Designing a minibinder against a ribosomal subunit interface protein

The target is a ribosomal subunit interface protein from Actinomycetota, possibly just one domain of it: MEVRVHARHVAVPPELRAMAEQKLEAIARLLPPDATADVEFSEERNPRIAASHIAEITIIVRGKVIRARAAESEFRDAMIHAVRNVRQEASDLHHRRRAHPHRGLKTA

The starting binder has 69 residues in three helices: MSEELEELEELEDRMIEKLLERYERLPSRRAQRRFIRFLRRMDDRAQERGNETMAYVYYKTVKEILLRQ

The predicted pose of the binder on its target:
């Protein structure tokens, strides 16, 4: 699975980028081989919002989208929560594919 | 610093909106699918060249297209 990481005007440490890639590669076996994943790190600019560190993961599979967004006080936590949510969705799709192989991949 | 960042983000958002308008005006779903693939290639090319602004613009345009469907 191809993984792209984007940061919108925020510094993302190399170890965080590597962790994101590693966690998404661990999900890859639940997805068709042509799936791609995009990770966006950004910062909430509204000072009233304490959970300012945003991670959003978008997985594209045959023109369908699996997506999760998390906002936390640190990028690491946001990324972990977003990964957990997309892993669950990928697992649900994987089980549907095994139950209905003639229908191809579906998103929930 | 914050003022310069806001200007850059506004520029990015304007470029995204122009690309979304172009997508919406395409004459068929086949042309729209080809445009998405083109944007993905341009994202890859921009990242290879270290052009973070354009990589984000192309990436975000594709994401907005798919989320609006």
């Amino acid at each position: 699975m191809e993984v792209r990481v984007h940061a919108r005007h925020v510094a993302v440490p190399p170890e965080l980028r590597a962790m994101a890639e590693q966690k998404l590669e661990a999900i890859a076996r639940l997805l068709p081989p042509d799936a791609t994943a995009d990770v966006e790190f950004s910062e909430e600019r509204n000072p009233r919002i304490a959970a300012s560190h945003i991670a959003e993961i978008t997985i594209i599979v045959r023109g369908k989208v699996i997506r999760a967004r998390a906002a936390e006080s640190e990028f690491r936590d946001a990324m972990i929560h977003a990964v957990r949510n997309v892993r669950q969705e990928a697992s649900d799709l994987h089980h549907r594919r095994r139950a209905h192989p003639h229908r191809g991949l579906k998103t929930a | 610093m914050s003022e310069e960042l806001e200007e850059l983000e506004e520029l990015e958002d304007r470029m995204i909106e122009k690309l979304l308008e172009r997508y919406e005006r395409l004459p068929s779903r086949r042309a729209q699918r080809r445009f998405i693939r083109f944007l993905r290639r341009m994202d890859d090319r921009a990242q290879e060249r270290g052009n973070e602004t354009m990589a984000y613009v192309y990436y975000k345009t594709v994401k907005e297209i798919l989320l609006r469907q």

The site is mostly a face of β-strands, carrying target R4, H6 and R8, the acidic D38 and E40, and the nonpolar I60 and V65. Target H9 and R45 lie in loops. All structures and outcomes here are computed, and none has been tested experimentally.

Each variant is built on the incumbent, the best design so far. Residues belong to the binder unless marked as the target's.

Would one expect E6→R + E12→V + D43→N + Y59→L to bind less well than the starting design? E6 has no steady contact, E12 engages target R8 and H9, D43 hydrogen-bonds to target H6, and Y59 rests on target H6, D38 and E40.

Prediction: Yes, far less well. The model cannot place the binder reliably. Several polar contacts may go at once, but no single replacement can be blamed.

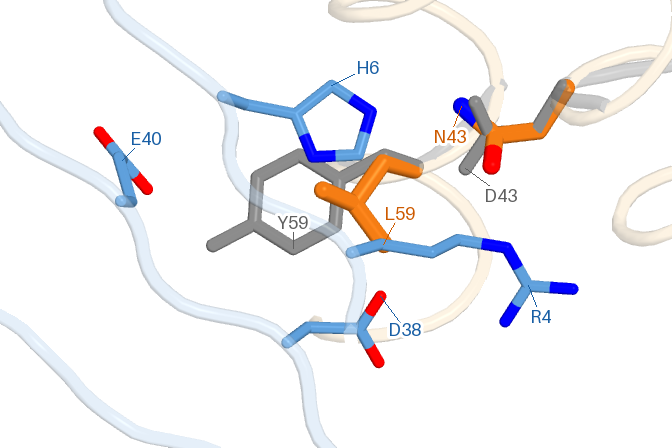
Y59→L and D43→N, laid onto the earlier pose near target R4, H6, D38 and E40, with old side chains gray, new ones orange and target residues blue. The close-ups each come from a single predicted structure, whose polar contacts are dashed; the text counts only contacts that most of the models share.

True or false: Y59→E strengthens binding. This tyrosine on helix 3 also hydrogen-bonds to target E40.

Prediction: False; binding weakens. E59 hydrogen-bonds to target H6, but D43 loses its bond there and D44 loses its salt bridge to target R4. Another negative charge probably sits poorly beside target D38 and E40.

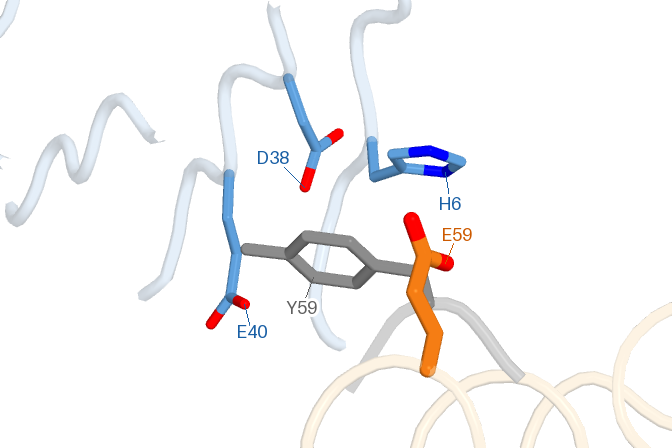
Y59→E near target H6, D38 and E40.

Is the effect of E6→L + Q47→F on affinity positive, negative or null? E6 has no regular partner, while Q47 on helix 2 hydrogen-bonds to target H6.

Prediction: Negative. L6 stays unengaged and F47 leans on target R4. Both Q47's and D43's bonds to target H6 disappear, and ring packing seems a poor substitute.

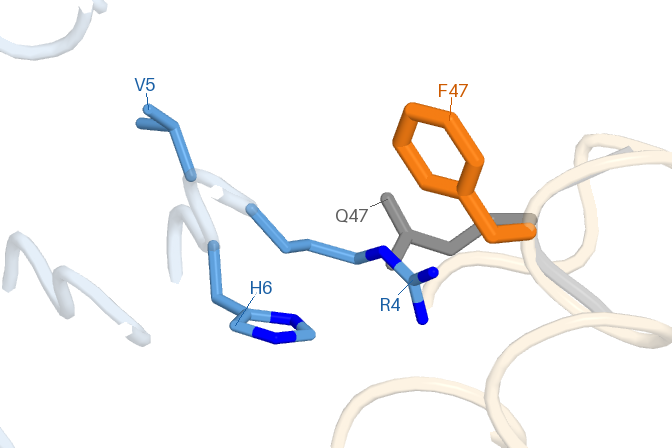
Q47→F near target R4, V5 and H6.

True or false: with E12→D + R22→E + D43→E + Y59→G, the binder no longer binds as well. R22 has no steady contact; the others touch target R8 and H9 (E12), H6 (D43), and H6, D38 and E40 (Y59).

Prediction: False; it binds about as well, and the incumbent stays. D12 preserves the salt bridge to target R8, E43 adds one to target R4, and G59 only grazes target H6. Gains may offset losses, but the tyrosine looks dispensable here.

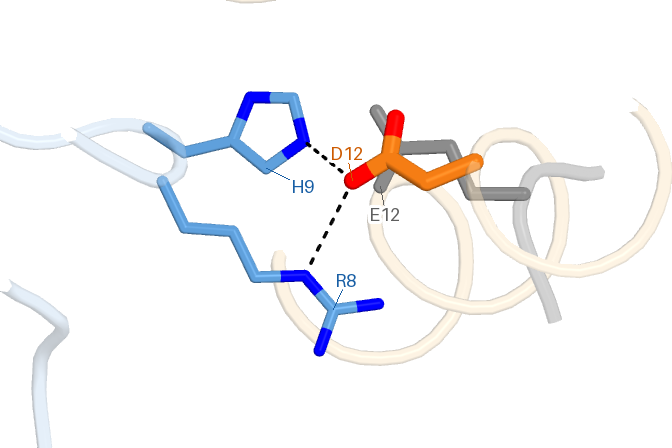
E12→D near target R8 and H9.

Should L5→I + E12→Y + Y56→F + Y59→W weaken binding? L5 lies against target H9 and R45, E12 pairs with target R8, Y56 packs on that arginine, and Y59 bonds to target E40.

Prediction: Yes, greatly. I5 and F56 keep their packing, and W59 spreads over target R4, H6, T36 and D38. Y12 merely rests on target H9, so the missing salt bridge is one suspect.

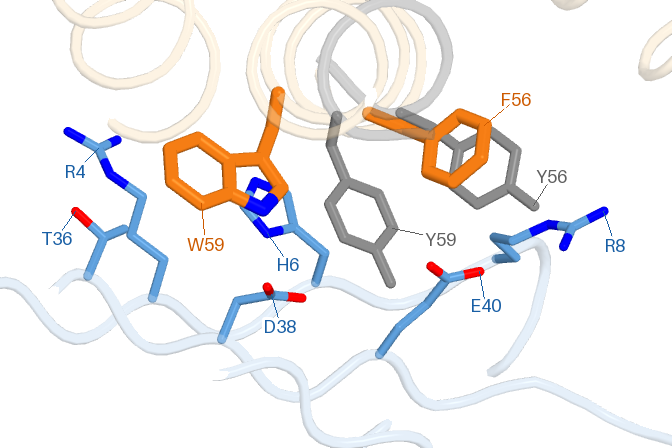
Y59→W and Y56→F near target R4, H6, R8, T36, D38 and E40.

True or false: R40→H + D44→A improves binding. On helix 2, R40 lies against the like-charged target R4, while D44 forms a salt bridge with it and sits near target E2.

Prediction: False; binding gets weaker. H40 hydrogen-bonds to target R4, and A44 has no steady contact. Easing the repulsion apparently does not repay the lost salt bridge.

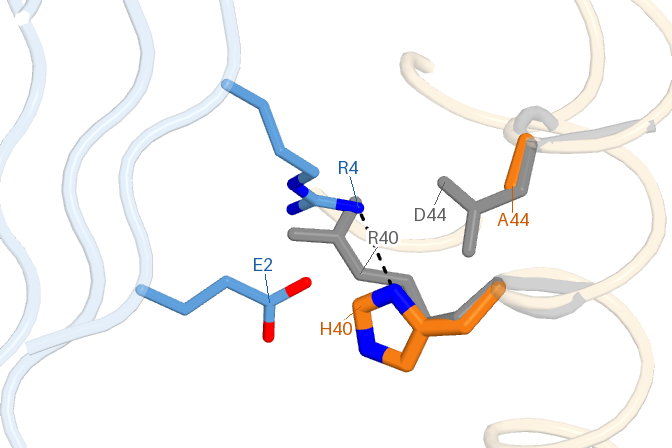
R40→H and D44→A near target E2 and R4, with the old binder laid onto the new pose.

Does Y56→D raise affinity, lower it or leave it alone? The tyrosine's ring lies against target R8.

Prediction: It lowers it sharply, and no dependable pose emerges. Aspartate could in principle pair with arginine, but it probably lacks the ring's reach and flat surface.

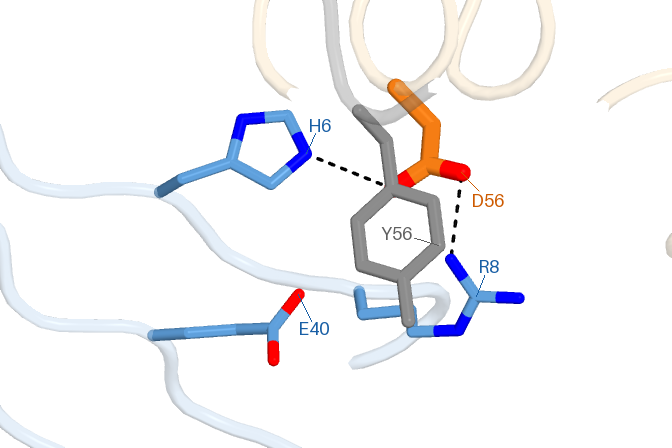
Y56→D near target H6, R8 and E40.

True or false: E12→F leaves the binder worse off. This glutamate on helix 1 forms a salt bridge with target R8 and a hydrogen bond with target H9.

Prediction: True, much worse. F12 packs on target H9 but makes neither polar contact. As a lone replacement, it is good evidence that the acid matters.

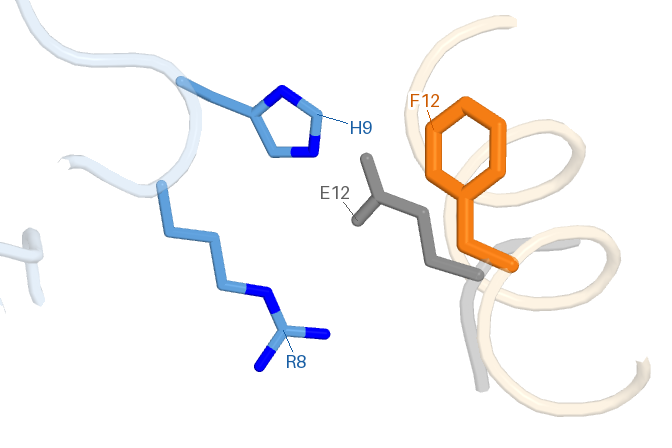
E12→F near target R8 and H9.

Would one anticipate weaker binding from E9→M? E9 packs on target R8 and H9, makes a backbone hydrogen bond with the former and forms a salt bridge with target R45.

Prediction: No, better binding, and this becomes the incumbent. M9 keeps the packing and backbone bond but gives up the salt bridge. A flexible, nonpolar chain may be cheaper to bury here than a charge.

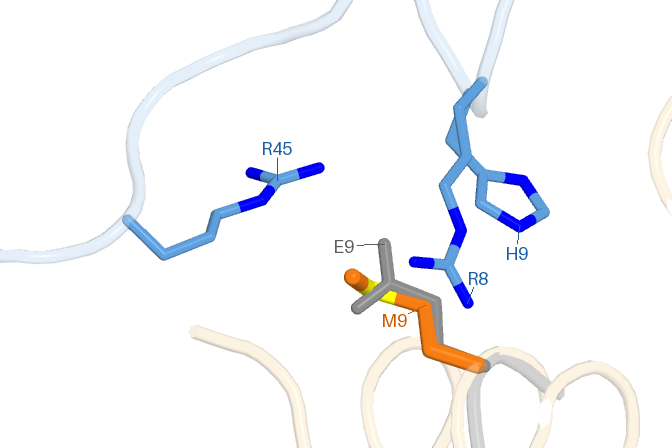
E9→M near target R8, H9 and R45.

True or false: D44→Q strengthens binding. D44 is paired with target R4.

Prediction: False; binding declines. Neutral Q44 hardly reaches the arginine, which suggests that the charge pairing is useful.

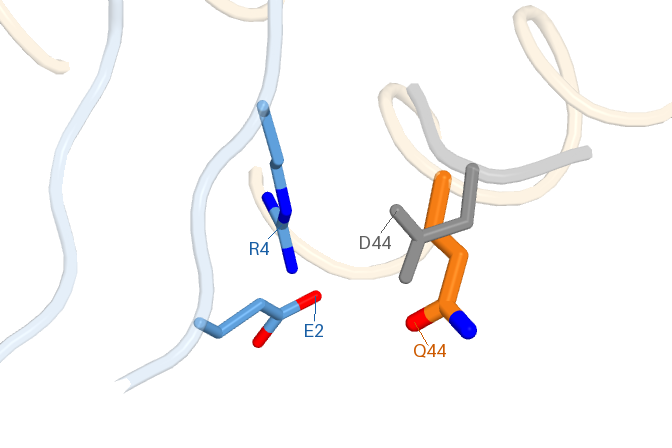
D44→Q near target E2 and R4.

Is the effect of M9→P positive, negative or null? M9 packs on target R8 and H9 and retains the backbone hydrogen bond.

Prediction: Strongly negative. P9 only brushes target R8, the bond is gone, and L5 comes off target H9. Proline lacks a backbone NH and probably distorts helix 1.

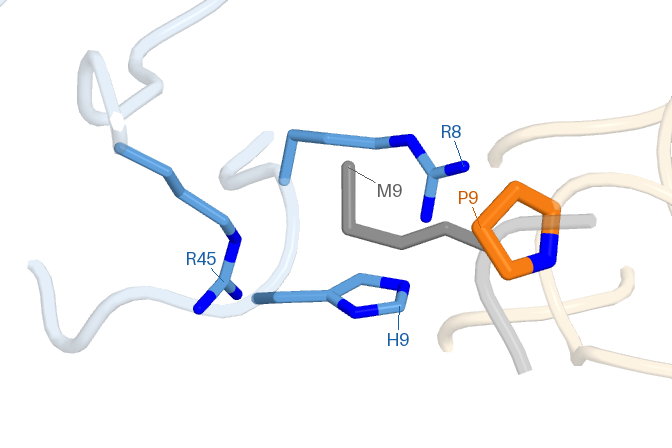
M9→P near target R8, H9 and R45.

True or false: L5→V + R40→K + D43→N + Y56→H binds less well than the incumbent. In that design, L5 touches target H9, R40 target R4 and T36, D43 target R4 and H6, and Y56 target R8 and E40.

Prediction: True. K40 pairs with target E2 and H56 bonds to target H6 and R8, but V5 and N43 largely disengage. M9's backbone bond also goes. These losses seem to outweigh the new contacts.

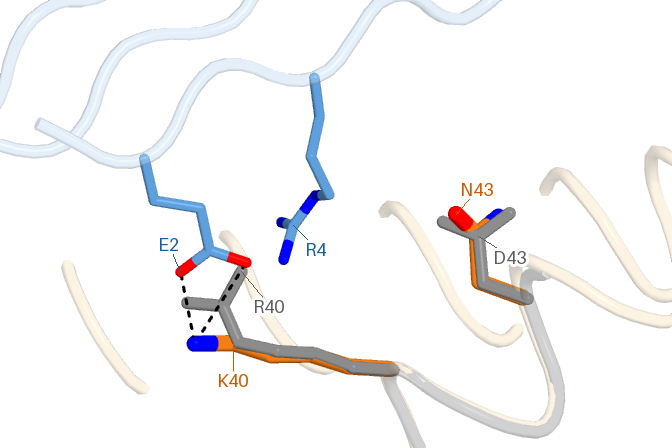
R40→K and D43→N near target E2 and R4, with the old binder laid onto the new pose.

Should we expect Y59→G + L67→I to weaken binding? Y59 covers target H6, D38 and E40, and L67, near the end of helix 3, touches target V65.

Prediction: No; binding improves, and both replacements carry forward. G59 makes scant contact, while I67 packs on target V65 and R67. Q47 gains a hydrogen bond to target V5's backbone, and A55 a backbone hydrogen bond with target H6. Removing the ring may let the helices settle closer, though neither replacement is tested alone.

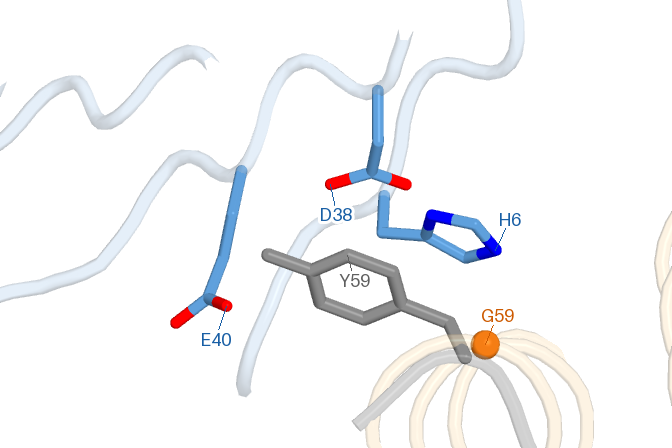
Y59→G near target H6, D38 and E40.

True or false: L11→I + E21→A + D43→E + T53→R tightens binding. L11 and E21 have no steady contacts, D43 bonds to target H6, and T53 grazes target H9.

Prediction: False; binding weakens. E43 keeps the bond and pairs with target R4, the other three make no steady contact, and M9 slips off target H9. The contacts do not clearly explain the decline.

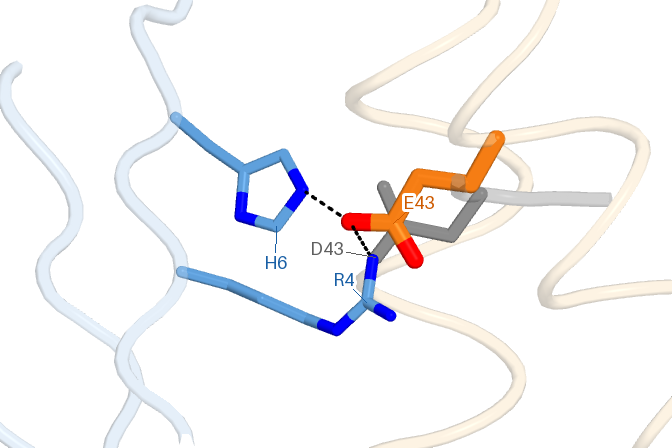
D43→E near target R4 and H6.

Does L5→T + E6→Y + R40→E + D44→Y help, hurt or do nothing? L5 touches target H9, E6 is unengaged, and R40 and D44 sit by target R4.

Prediction: It hurts badly. The pose shifts, with T5 still on target H9 and Y6 on target R45. Neither E40 nor Y44 engages the target, and D43 and Q47 lose their bonds to target H6 and V5. Helix 2 appears to lose its footing.

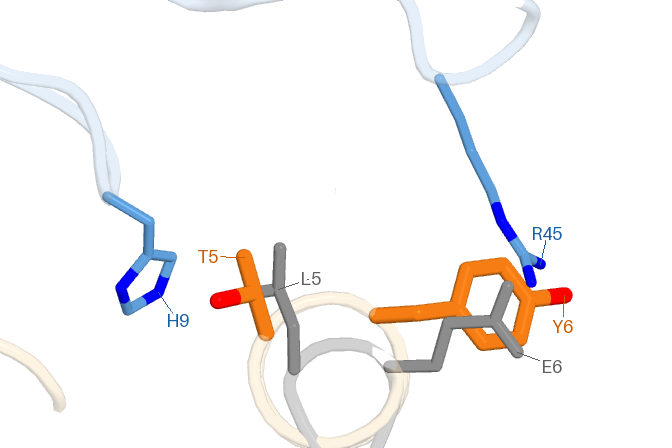
L5→T and E6→Y near target H9 and R45.

True or false: with E6→R + F35→Y + N51→D + T53→R, the binder no longer binds as well. Only T53 touches the target, and just lightly, at target H9.

Prediction: False; it binds better and becomes the incumbent. R53 packs on target H9 and M1 reaches target R45, while the other three replacements make no steady contact. T53→R also appears in a weaker variant, so its value may depend on context.

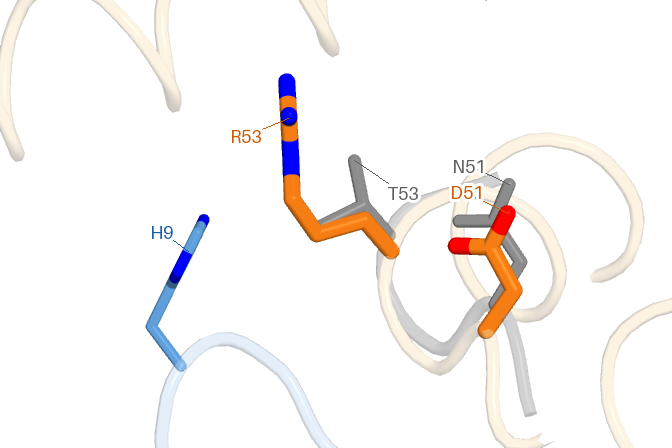
T53→R and N51→D near target H9.

Would one anticipate weaker binding from E12→W + R40→I? E12 holds target R8 and H9, while R40 packs on target R4 and hydrogen-bonds to target T36.

Prediction: Yes, far weaker. W12 keeps only packing on target H9, I40 scarcely meets target R4, and M9 loses hold of target R8. This echoes E12→F, though R40→I may contribute.

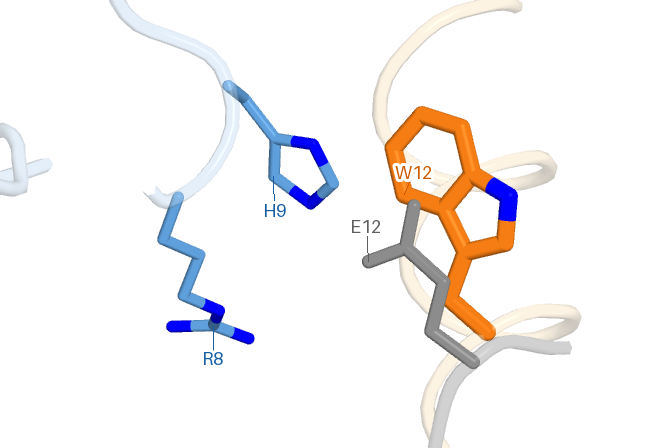
E12→W near target R8 and H9.

The best design carries E6→R + E9→M + F35→Y + N51→D + T53→R + Y59→G + L67→I. It is predicted to bind far better than the start, with a confidently modelled interface: MSEELRELMELEDRMIEKLLERYERLPSRRAQRRYIRFLRRMDDRAQERGDERMAYVYGKTVKEILIRQ

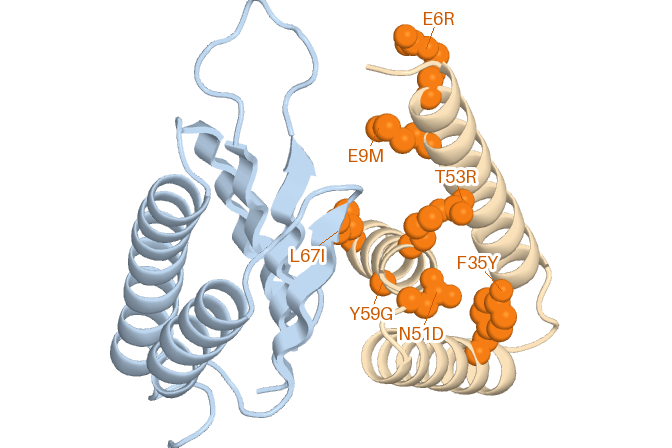
The whole final complex, with the target pale blue, the binder pale orange and side chains that differ from the start as orange spheres.

What does this target want? The predictions favor a binder that surrounds target R8 and H9 with an acid at position 12, methionine at 9 and tyrosine at 56, supported by L5, L8 and D13. Along the strand, they favor aspartate at 44 for target R4, and hydrogen-bonding side chains at 43 and 47 for target H6 and V5.

On helix 3, the favored design pairs glycine at 59 with isoleucine at 67. K60 and K63 meet the target's acidic patch, and L66 and I67 cover target I60 and V65. The predictions argue against aromatics at 12, proline at 9, a neutral residue at 44, aspartate at 56 and glutamate at 59.